Design review of a minibinder against an aldehyde-activating protein

The binder covered a largely hydrophobic surface on an aldehyde-activating protein from a Pseudomonadota bacterium. Strands supplied its floor, while loops and the C-terminal tail added methionines, prolines and a few charged side chains. All structures and outcomes described here are computer predictions, and none was measured in an experiment.

Target sequence: MSMSYQGGCACGAIRYEISAEPLASVDCYCRDCQKESGTGHESHMVFPHAAVKLIGRGKGWEMTADSGNKKTRFFCSTCGSPVYMTFGMMPDMFAIRAASLDDPSRYNPQVITYKKRAHAWAQLNPNVPAFDEMPLR

Starting binder, 93 residues: GLSREERLRREAERLARRLIAEVRRRARRVDSSMEVYRIYLEAQRRYEAYVQRNYGRDRQGRLVFGQVRFQEMFFSYGDIMVEFRERMRRRRR

Co-folded model of the target and the binder:
């Protein structure tokens, strides 16, 4: 099952298994992602929600993204680990934080978004294509 | 005037758009979100094979033109899923 991705929070109260390839793999430098990760960016993978098996449930914090879309970020109420997020306008999508993977070396970013919001101390990978903001359609 | 890299990126964009048009057409004929995903995954794999064969990978083994797949295919998948949910909602009523 080379396509299965497994992971969860630090204490094990939240676990996921995802039998799908990611729809997207993104290093995002927006301010919301910085605050949520506690560092200069957030690395996340987006999957079809229907392919996700989830054991345990995180505590959710809902916010409105710059785009106007509501998203909910879930963290473990026992250990505090941020694990996954869902999207109000796109309920068919489920995103995990790459750091929550059992094997984070499987993460390979496809793009960088909001490059203009990166701080001088953040080291962006120059080989990953980047958008200054979110790309237009 | 365009550089070679810009011309190749535009070729990749045209391919991605053709593949997504096919996904949209096929997605109208299926009844589950996992079937839509499987149709999309087929297109994603065809795109990636073409890019690998014709343009290669960077030093970290990453396929080039990741921005094209993100902008042209991922966002389009989102639109296709909105259309799918609207169709399924109407059928339940």
């Amino acid at each position: 099952m080379s396509m299965s991705y497994q992971g969860g929070c630090a204490c094990g109260a939240i676990r996921y298994e995802i039998s799908a390839e990611p729809l997207a793999s993104v290093d995002c430098y927006c301010r919301d992602c910085q605050k949520e990760s506690g560092t200069g960016h957030e690395s996340h993978m987006v999957f079809p929600h229907a392919a996700v098996k989830l054991i345990g449930r995180g505590k959710g914090w809902e916010m409105t993204a710059d785009s106007g879309n509501k998203k909910t970020r879930f963290f473990c109420s026992t250990c505090g680990s941020p694990v996954y997020m869902t999207f109000g306008m796109m309920p068919d999508m489920f995103a995990i934080r790459a750091a929550s993977l059992d094997d984070p070396s499987r993460y390979n970013p496809q793009v960088i978004t909001y490059k203009k919001r990166a701080h001088a101390w953040a080291q962006l990978n120059p080989n990953v294509p980047a958008f200054d903001e979110m790309p237009l359609r | 005037g365009l550089s070679r890299e810009e011309r190749l990126r535009r070729e990749a964009e045209r391919l991605a758009r053709r593949l997504i048009a096919e996904v949209r057409r096929r997605a109208r004929r299926v009844d589950s979100s996992m079937e839509v995903y499987r149709i999309y995954l087929e297109a994603q794999r065809r795109y990636e094979a073409y890019v690998q064969r014709n343009y290669g990978r960077d030093r970290q083994g990453r396929l080039v033109f990741g921005q094209v797949r993100f902008q042209e295919m991922f966002f389009s998948y989102g639109d296709i899923m909105v259309e799918f949910r609207e169709r399924m909602r109407r059928r339940r009523r």

The binder's second helix laid M34, Y37, Y40 and L41 across target residues A20, E21, L23, P48, A50 and A51. Its third helix ran along the strands and tail and reached the target loop from M89 to D92. Each mutant was made from, and compared with, the template, meaning the leading design at that point. All mutations were in the binder.

The first mutant was F74Y+R85N. F74 had rested against target L23, A24, V46 and M93, while R85 had formed a salt bridge with target D92, leaned on P91 and hydrogen-bonded to the M89 backbone. Predicted binding was much weaker. Y74 only grazed target L23 and Q110, N85 kept just a hydrogen bond to D92, and binder F70 lost part of its packing. A hydroxyl may fit poorly in that nonpolar patch, and asparagine lacks arginine's reach and charge, so either mutation could have contributed.

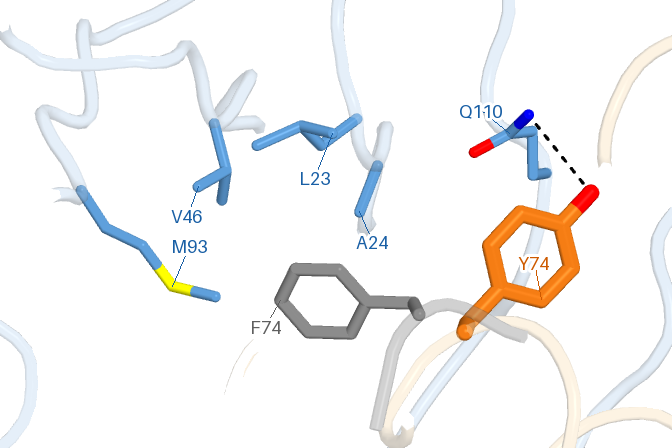
F74Y beside target L23, A24, V46, M93 and Q110, with the old side chain gray, the new one orange and target residues blue. Only one of the repeated predictions is pictured each time, with dashes for its possible hydrogen bonds; the text follows the consensus of the predictions, so the two can differ.

R69→P replaced a third-helix arginine that hydrogen-bonded to the backbone of target L23. The change was predicted to be severely damaging. P69 made no lasting contact, and binder Q67 and F70 came away from target P129 and V26, respectively. Proline cannot donate a backbone hydrogen bond, so it probably distorted the helix.

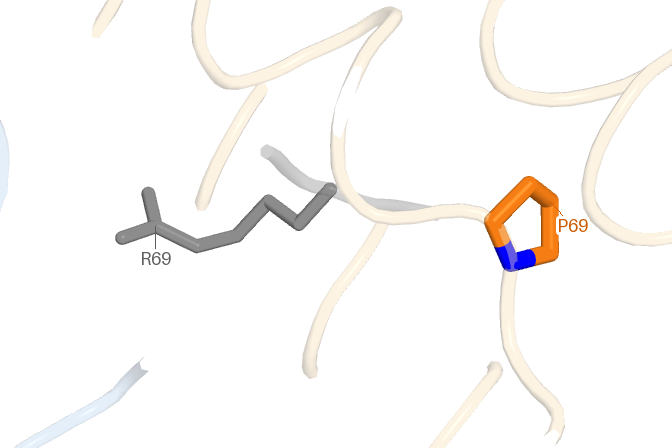
R69P with the old binder superposed on the new pose, and no target residue near enough to draw.

G66→Q added a side chain where the third helix skimmed target Q110, V111 and P129. The mutation was predicted to be neutral, and the template was kept. Q66 only brushed Q110 and V111, suggesting that there was room here but little for a flexible polar group to grip.

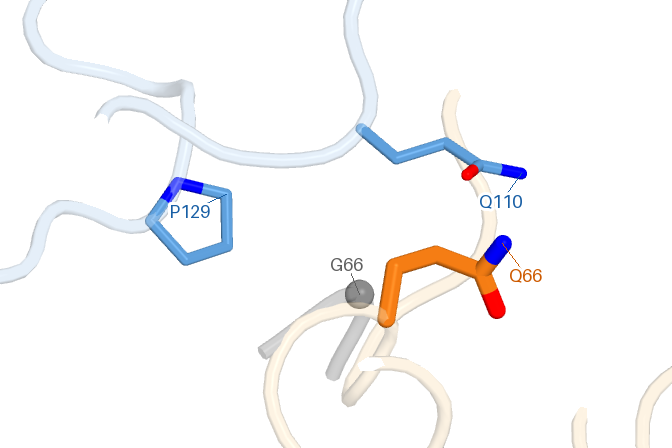
G66Q with target Q110 and P129.

Q67A+F70Y altered two third-helix positions. Q67 had lain against target P129 and F131, and F70 had filled a pocket formed by target A24, V26, Q110, V111, T113, F131, M134 and P135. The modelled interaction got far weaker. A67 still met P129, but Y70 retained only A24 and Q110, and binder Q71 and R85 lost hydrogen bonds to the target backbone. The mostly nonpolar pocket may have excluded the hydroxyl, although this pair did not separate the two mutations.

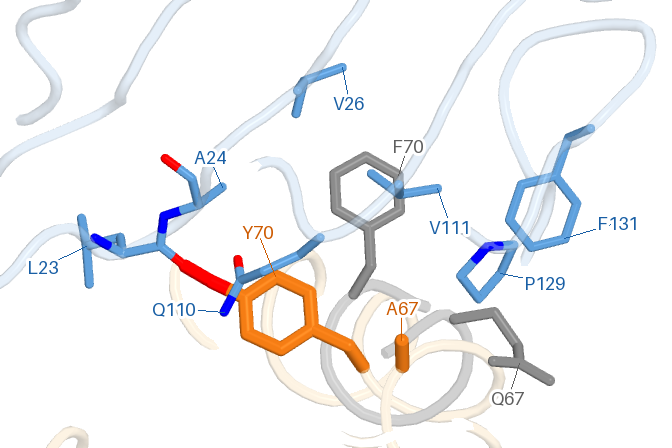
F70Y and Q67A with target L23, A24, V26, Q110, V111, P129 and F131.

F70W+R85M changed the same pocket residue together with the arginine paired with target D92. This combination was predicted to be strongly deleterious. W70 reached target A24, Q110 and V111 but none of the tail, and M85 merely grazed P91. Tryptophan was plausibly too large to seat fully, while methionine could supply neither the charge nor the hydrogen bond of arginine.

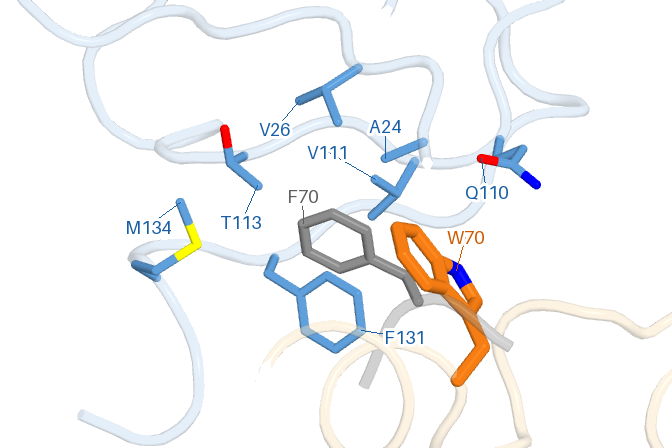
F70W with target A24, V26, Q110, V111, T113, F131 and M134.

G66→Y put an aromatic ring at the glycine near target Q110, V111 and P129. Predicted binding was stronger, and this mutant became the template. Y66 settled against P129. Nearby, binder R59 gained hydrogen bonds to target N127 and the P126 backbone, and binder L63 met N127. Aromatic rings stack well on proline, which may have helped seat this end of the helix in a way glutamine had not. The salt bridge from binder R45 to target E21 disappeared, so it seemed dispensable.

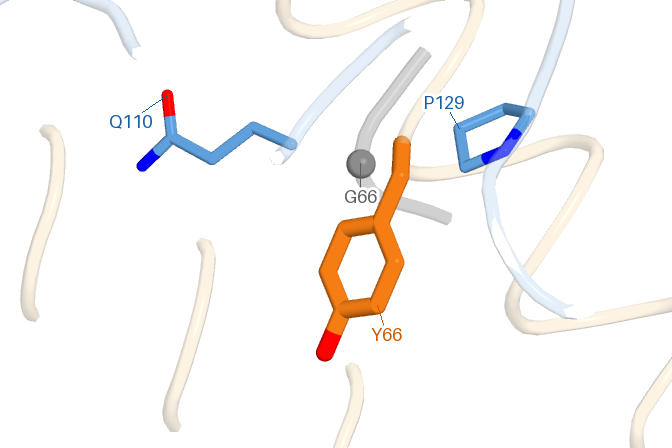
G66Y with target Q110 and P129.

In Q44R+Q67A, the second-helix Q44 had no regular target partner, whereas Q67 in this template touched target F131 and hydrogen-bonded to the A130 backbone. The pair was predicted to be advantageous, and both mutations were carried forward. R44 hydrogen-bonded to the backbone of target P22 and L23, while A67 kept the F131 contact without the hydrogen bond. Arginine's longer reach is a plausible explanation, but neither mutation was tested alone. The result also pointed toward F70Y as the likelier problem in the earlier pairing with Q67A.

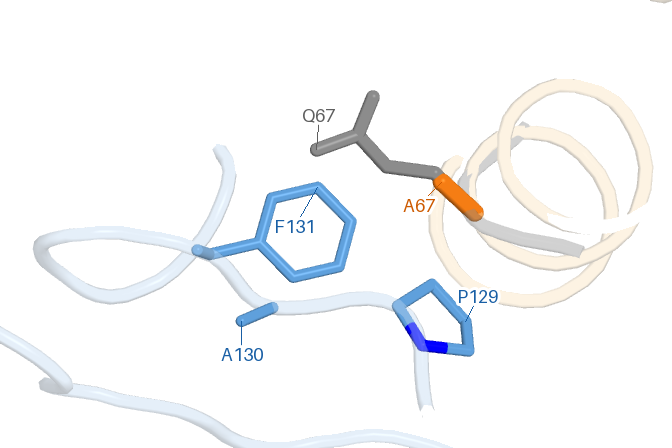
Q67A with target P129, A130 and F131.

F70S+R85L replaced the ring lying among target V26, V111, T113, F131, M134 and P135, along with the arginine at the M89 to D92 loop. Predicted binding fell sharply. The complex could not be modelled reliably, so no new contacts could be assigned. Serine would presumably leave the pocket empty, and leucine cannot pair with an aspartate.

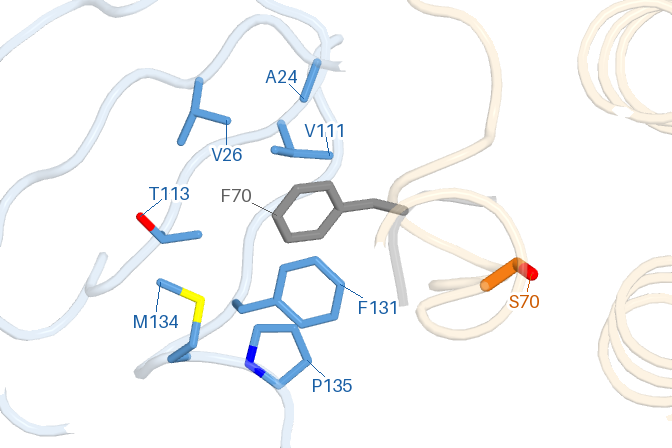
F70S, with the mutant superposed on the template's pose, among target A24, V26, V111, T113, F131, M134 and P135.

M81→R introduced a positive charge at a third-helix position resting against target D92. The modelled interaction got weaker. R81 did form a salt bridge with D92, but binder R85 lost its close packing against that residue. The two arginines may have competed for one carboxylate, a reminder that an added salt bridge need not improve an interface.

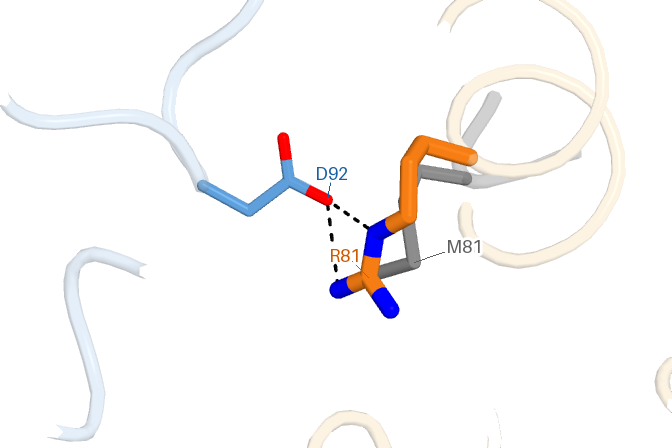
M81R with target D92.

R44I+R85A exchanged the arginine bonded to the target backbone at P22 and L23 and the one engaging M89, P91 and D92. The pair was predicted to be damaging. Neither I44 nor A85 stayed in touch with the target. Both sites probably called for a long hydrogen-bond donor, though the cost could not be divided between them.

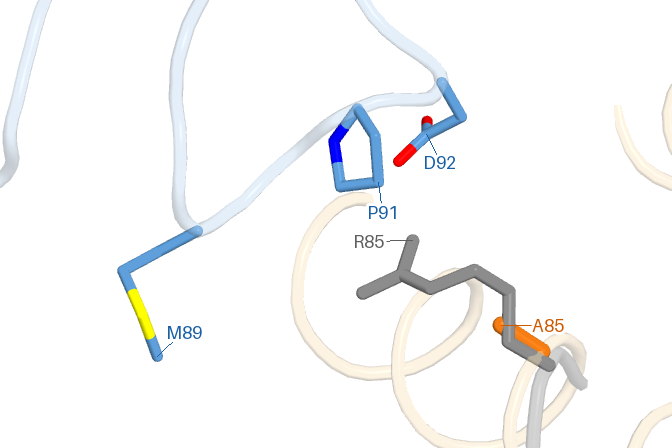
R85A with target M89, P91 and D92.

L41→I was a conservative second-helix swap at a leucine lying against target E21. It was predicted to be tolerated, with no clear change in binding, and was not carried forward. I41 touched E21 only lightly, suggesting that close packing there counted for little.

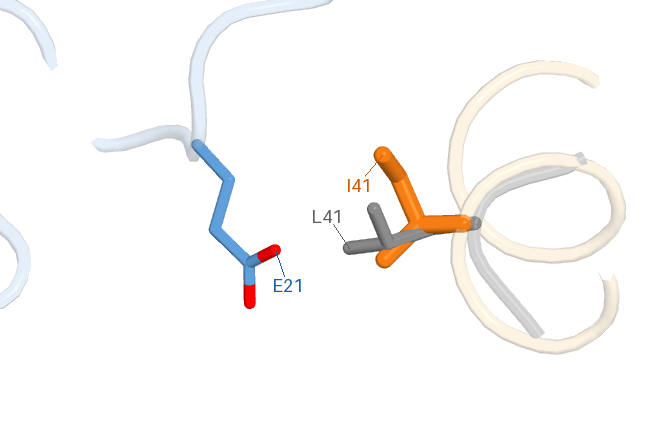
L41I with target E21.

F74→H changed only the ring seated on target L23, A24, V46 and M93. Predicted binding was weaker. H74 just skimmed L23 and A24 and no longer reached V46 or M93. A smaller, more polar ring was probably a poor match for these nonpolar side chains, as the more polar tyrosine had also appeared to be.

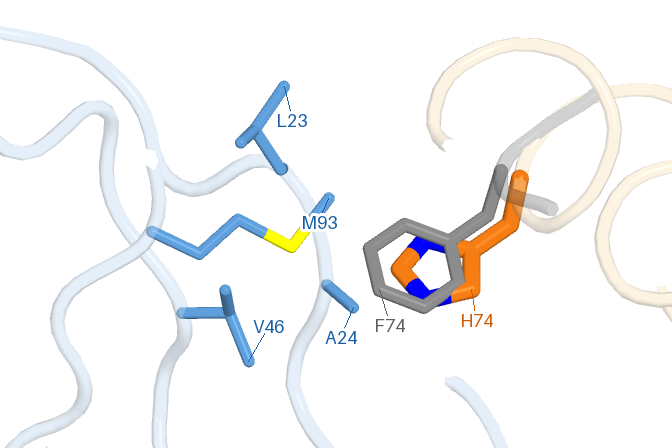
F74H with target L23, A24, V46 and M93.

Y40V+R85F combined a change at the second-helix tyrosine touching target L23 with another at the partner of target D92. The result was predicted to be highly deleterious, and the binder's placement became too uncertain to interpret. Valine may have been too short to cover L23, and phenylalanine offered no charge, but neither explanation could be checked against contacts.

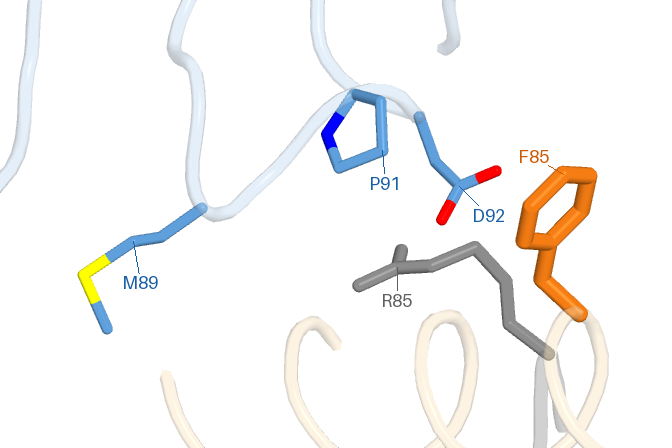
R85F, with the mutant superposed on the template's pose, beside target M89, P91 and D92.

S76→K lengthened a third-helix residue in glancing contact with target R137. The modelled interaction became weaker. K76 found no stable partner, and binder F70 lost its contact with target V26. Repulsion between lysine and R137 is a possible cause, although the contacts did not establish it.

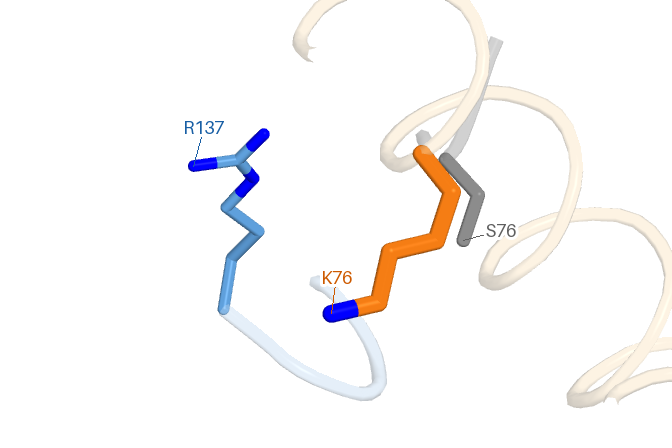
S76K with target R137.

R69G+F70H changed adjacent residues, of which R69 by now only brushed target Q110 and F70 still occupied its pocket. Predicted binding was far weaker. G69 made no sustained contact, H70 only grazed Q110, and binder R59 and L63 lost their hold around target P126 and N127. Glycine may have loosened the helix, and histidine was probably too polar for the pocket.

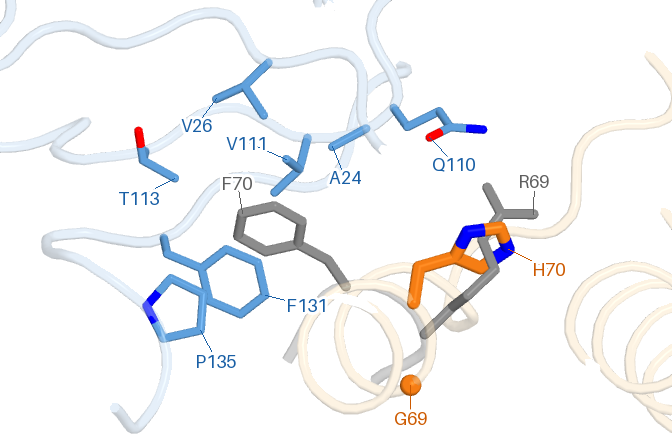
F70H and R69G with target A24, V26, Q110, V111, T113, F131 and P135.

R69→P was then made in the current template, where the arginine had only that light contact with target Q110. It was again predicted to be severely damaging. P69 did not engage the target, and the contacts of binder R59 and L63 around target P126 and N127 vanished. With so little side-chain contact to lose, disruption of the helix was the likeliest reason.

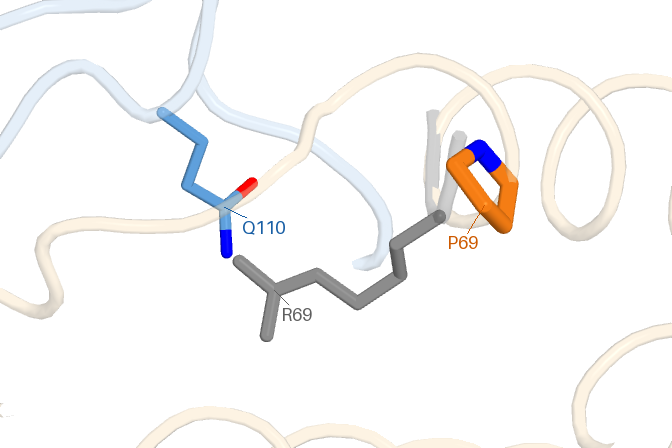
R69P with target Q110.

F74L+R85Y replaced the ring on target L23, A24, V46 and M93 and the arginine at the D92 loop. The modelled interaction got much weaker. L74 reached only L23, Y85 lay against D92 without a salt bridge, and binder R59 and L63 again let go around target N127. Hydrophobicity alone seemed insufficient at position 74, although the loss of R85 clouded that reading.

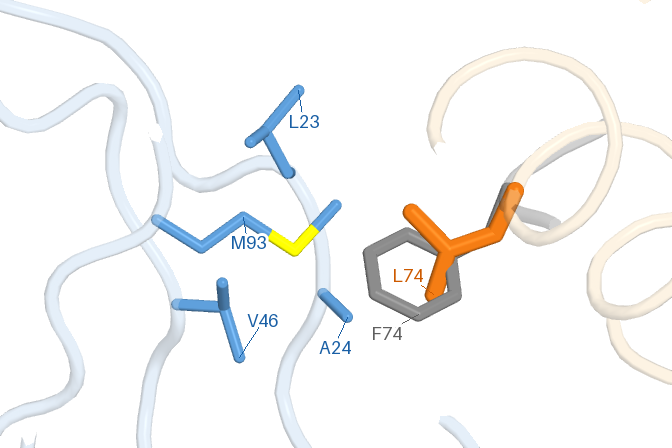
F74L with target L23, A24, V46 and M93.

The best design overall was therefore Q44R+G66Y+Q67A. Its predicted binding was much stronger than that of the starting binder, and its interface was modelled with confidence.

Final binder: GLSREERLRREAERLARRLIAEVRRRARRVDSSMEVYRIYLEARRRYEAYVQRNYGRDRQGRLVFYAVRFQEMFFSYGDIMVEFRERMRRRRR

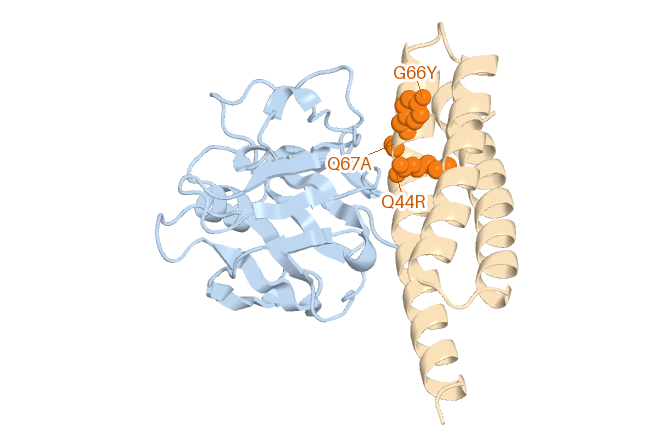
The whole final complex, with the target pale blue, the binder pale orange and the side chains that differ from the start as orange spheres.

The predictions favored two binder phenylalanines at the centre of the interface: F70 in the pocket between the target's strands and tail, and F74 on target L23, A24, V46 and M93. Every replacement covered less of its site, though only F74H was tested alone. Around them, binder Y37, Y40 and Y77 covered target L23, M34 met P48, A50 and A51, and Q71 and F75 lay along the tail. Of these supporting positions only Y40 was varied, and only in a pair.

At the edges, the predictions favored long hydrogen-bond donors: binder R44 at the target backbone of P22 and L23, R59 at P126 and N127, and R85 at M89 and D92. Every mutant lacking R85 had weaker predicted binding, but each also carried another mutation. Tyrosine was favored at binder position 66, although its contact with target P129 came and went and was absent from the final model. Alanine sufficed at 67, and either leucine or isoleucine served at 41.

The predictions argued against proline at binder position 69, polar or resized side chains at 70 and 74, a second arginine crowding target D92 from position 81, and lysine at 76 beside target R137, which already had an acidic partner in binder D79.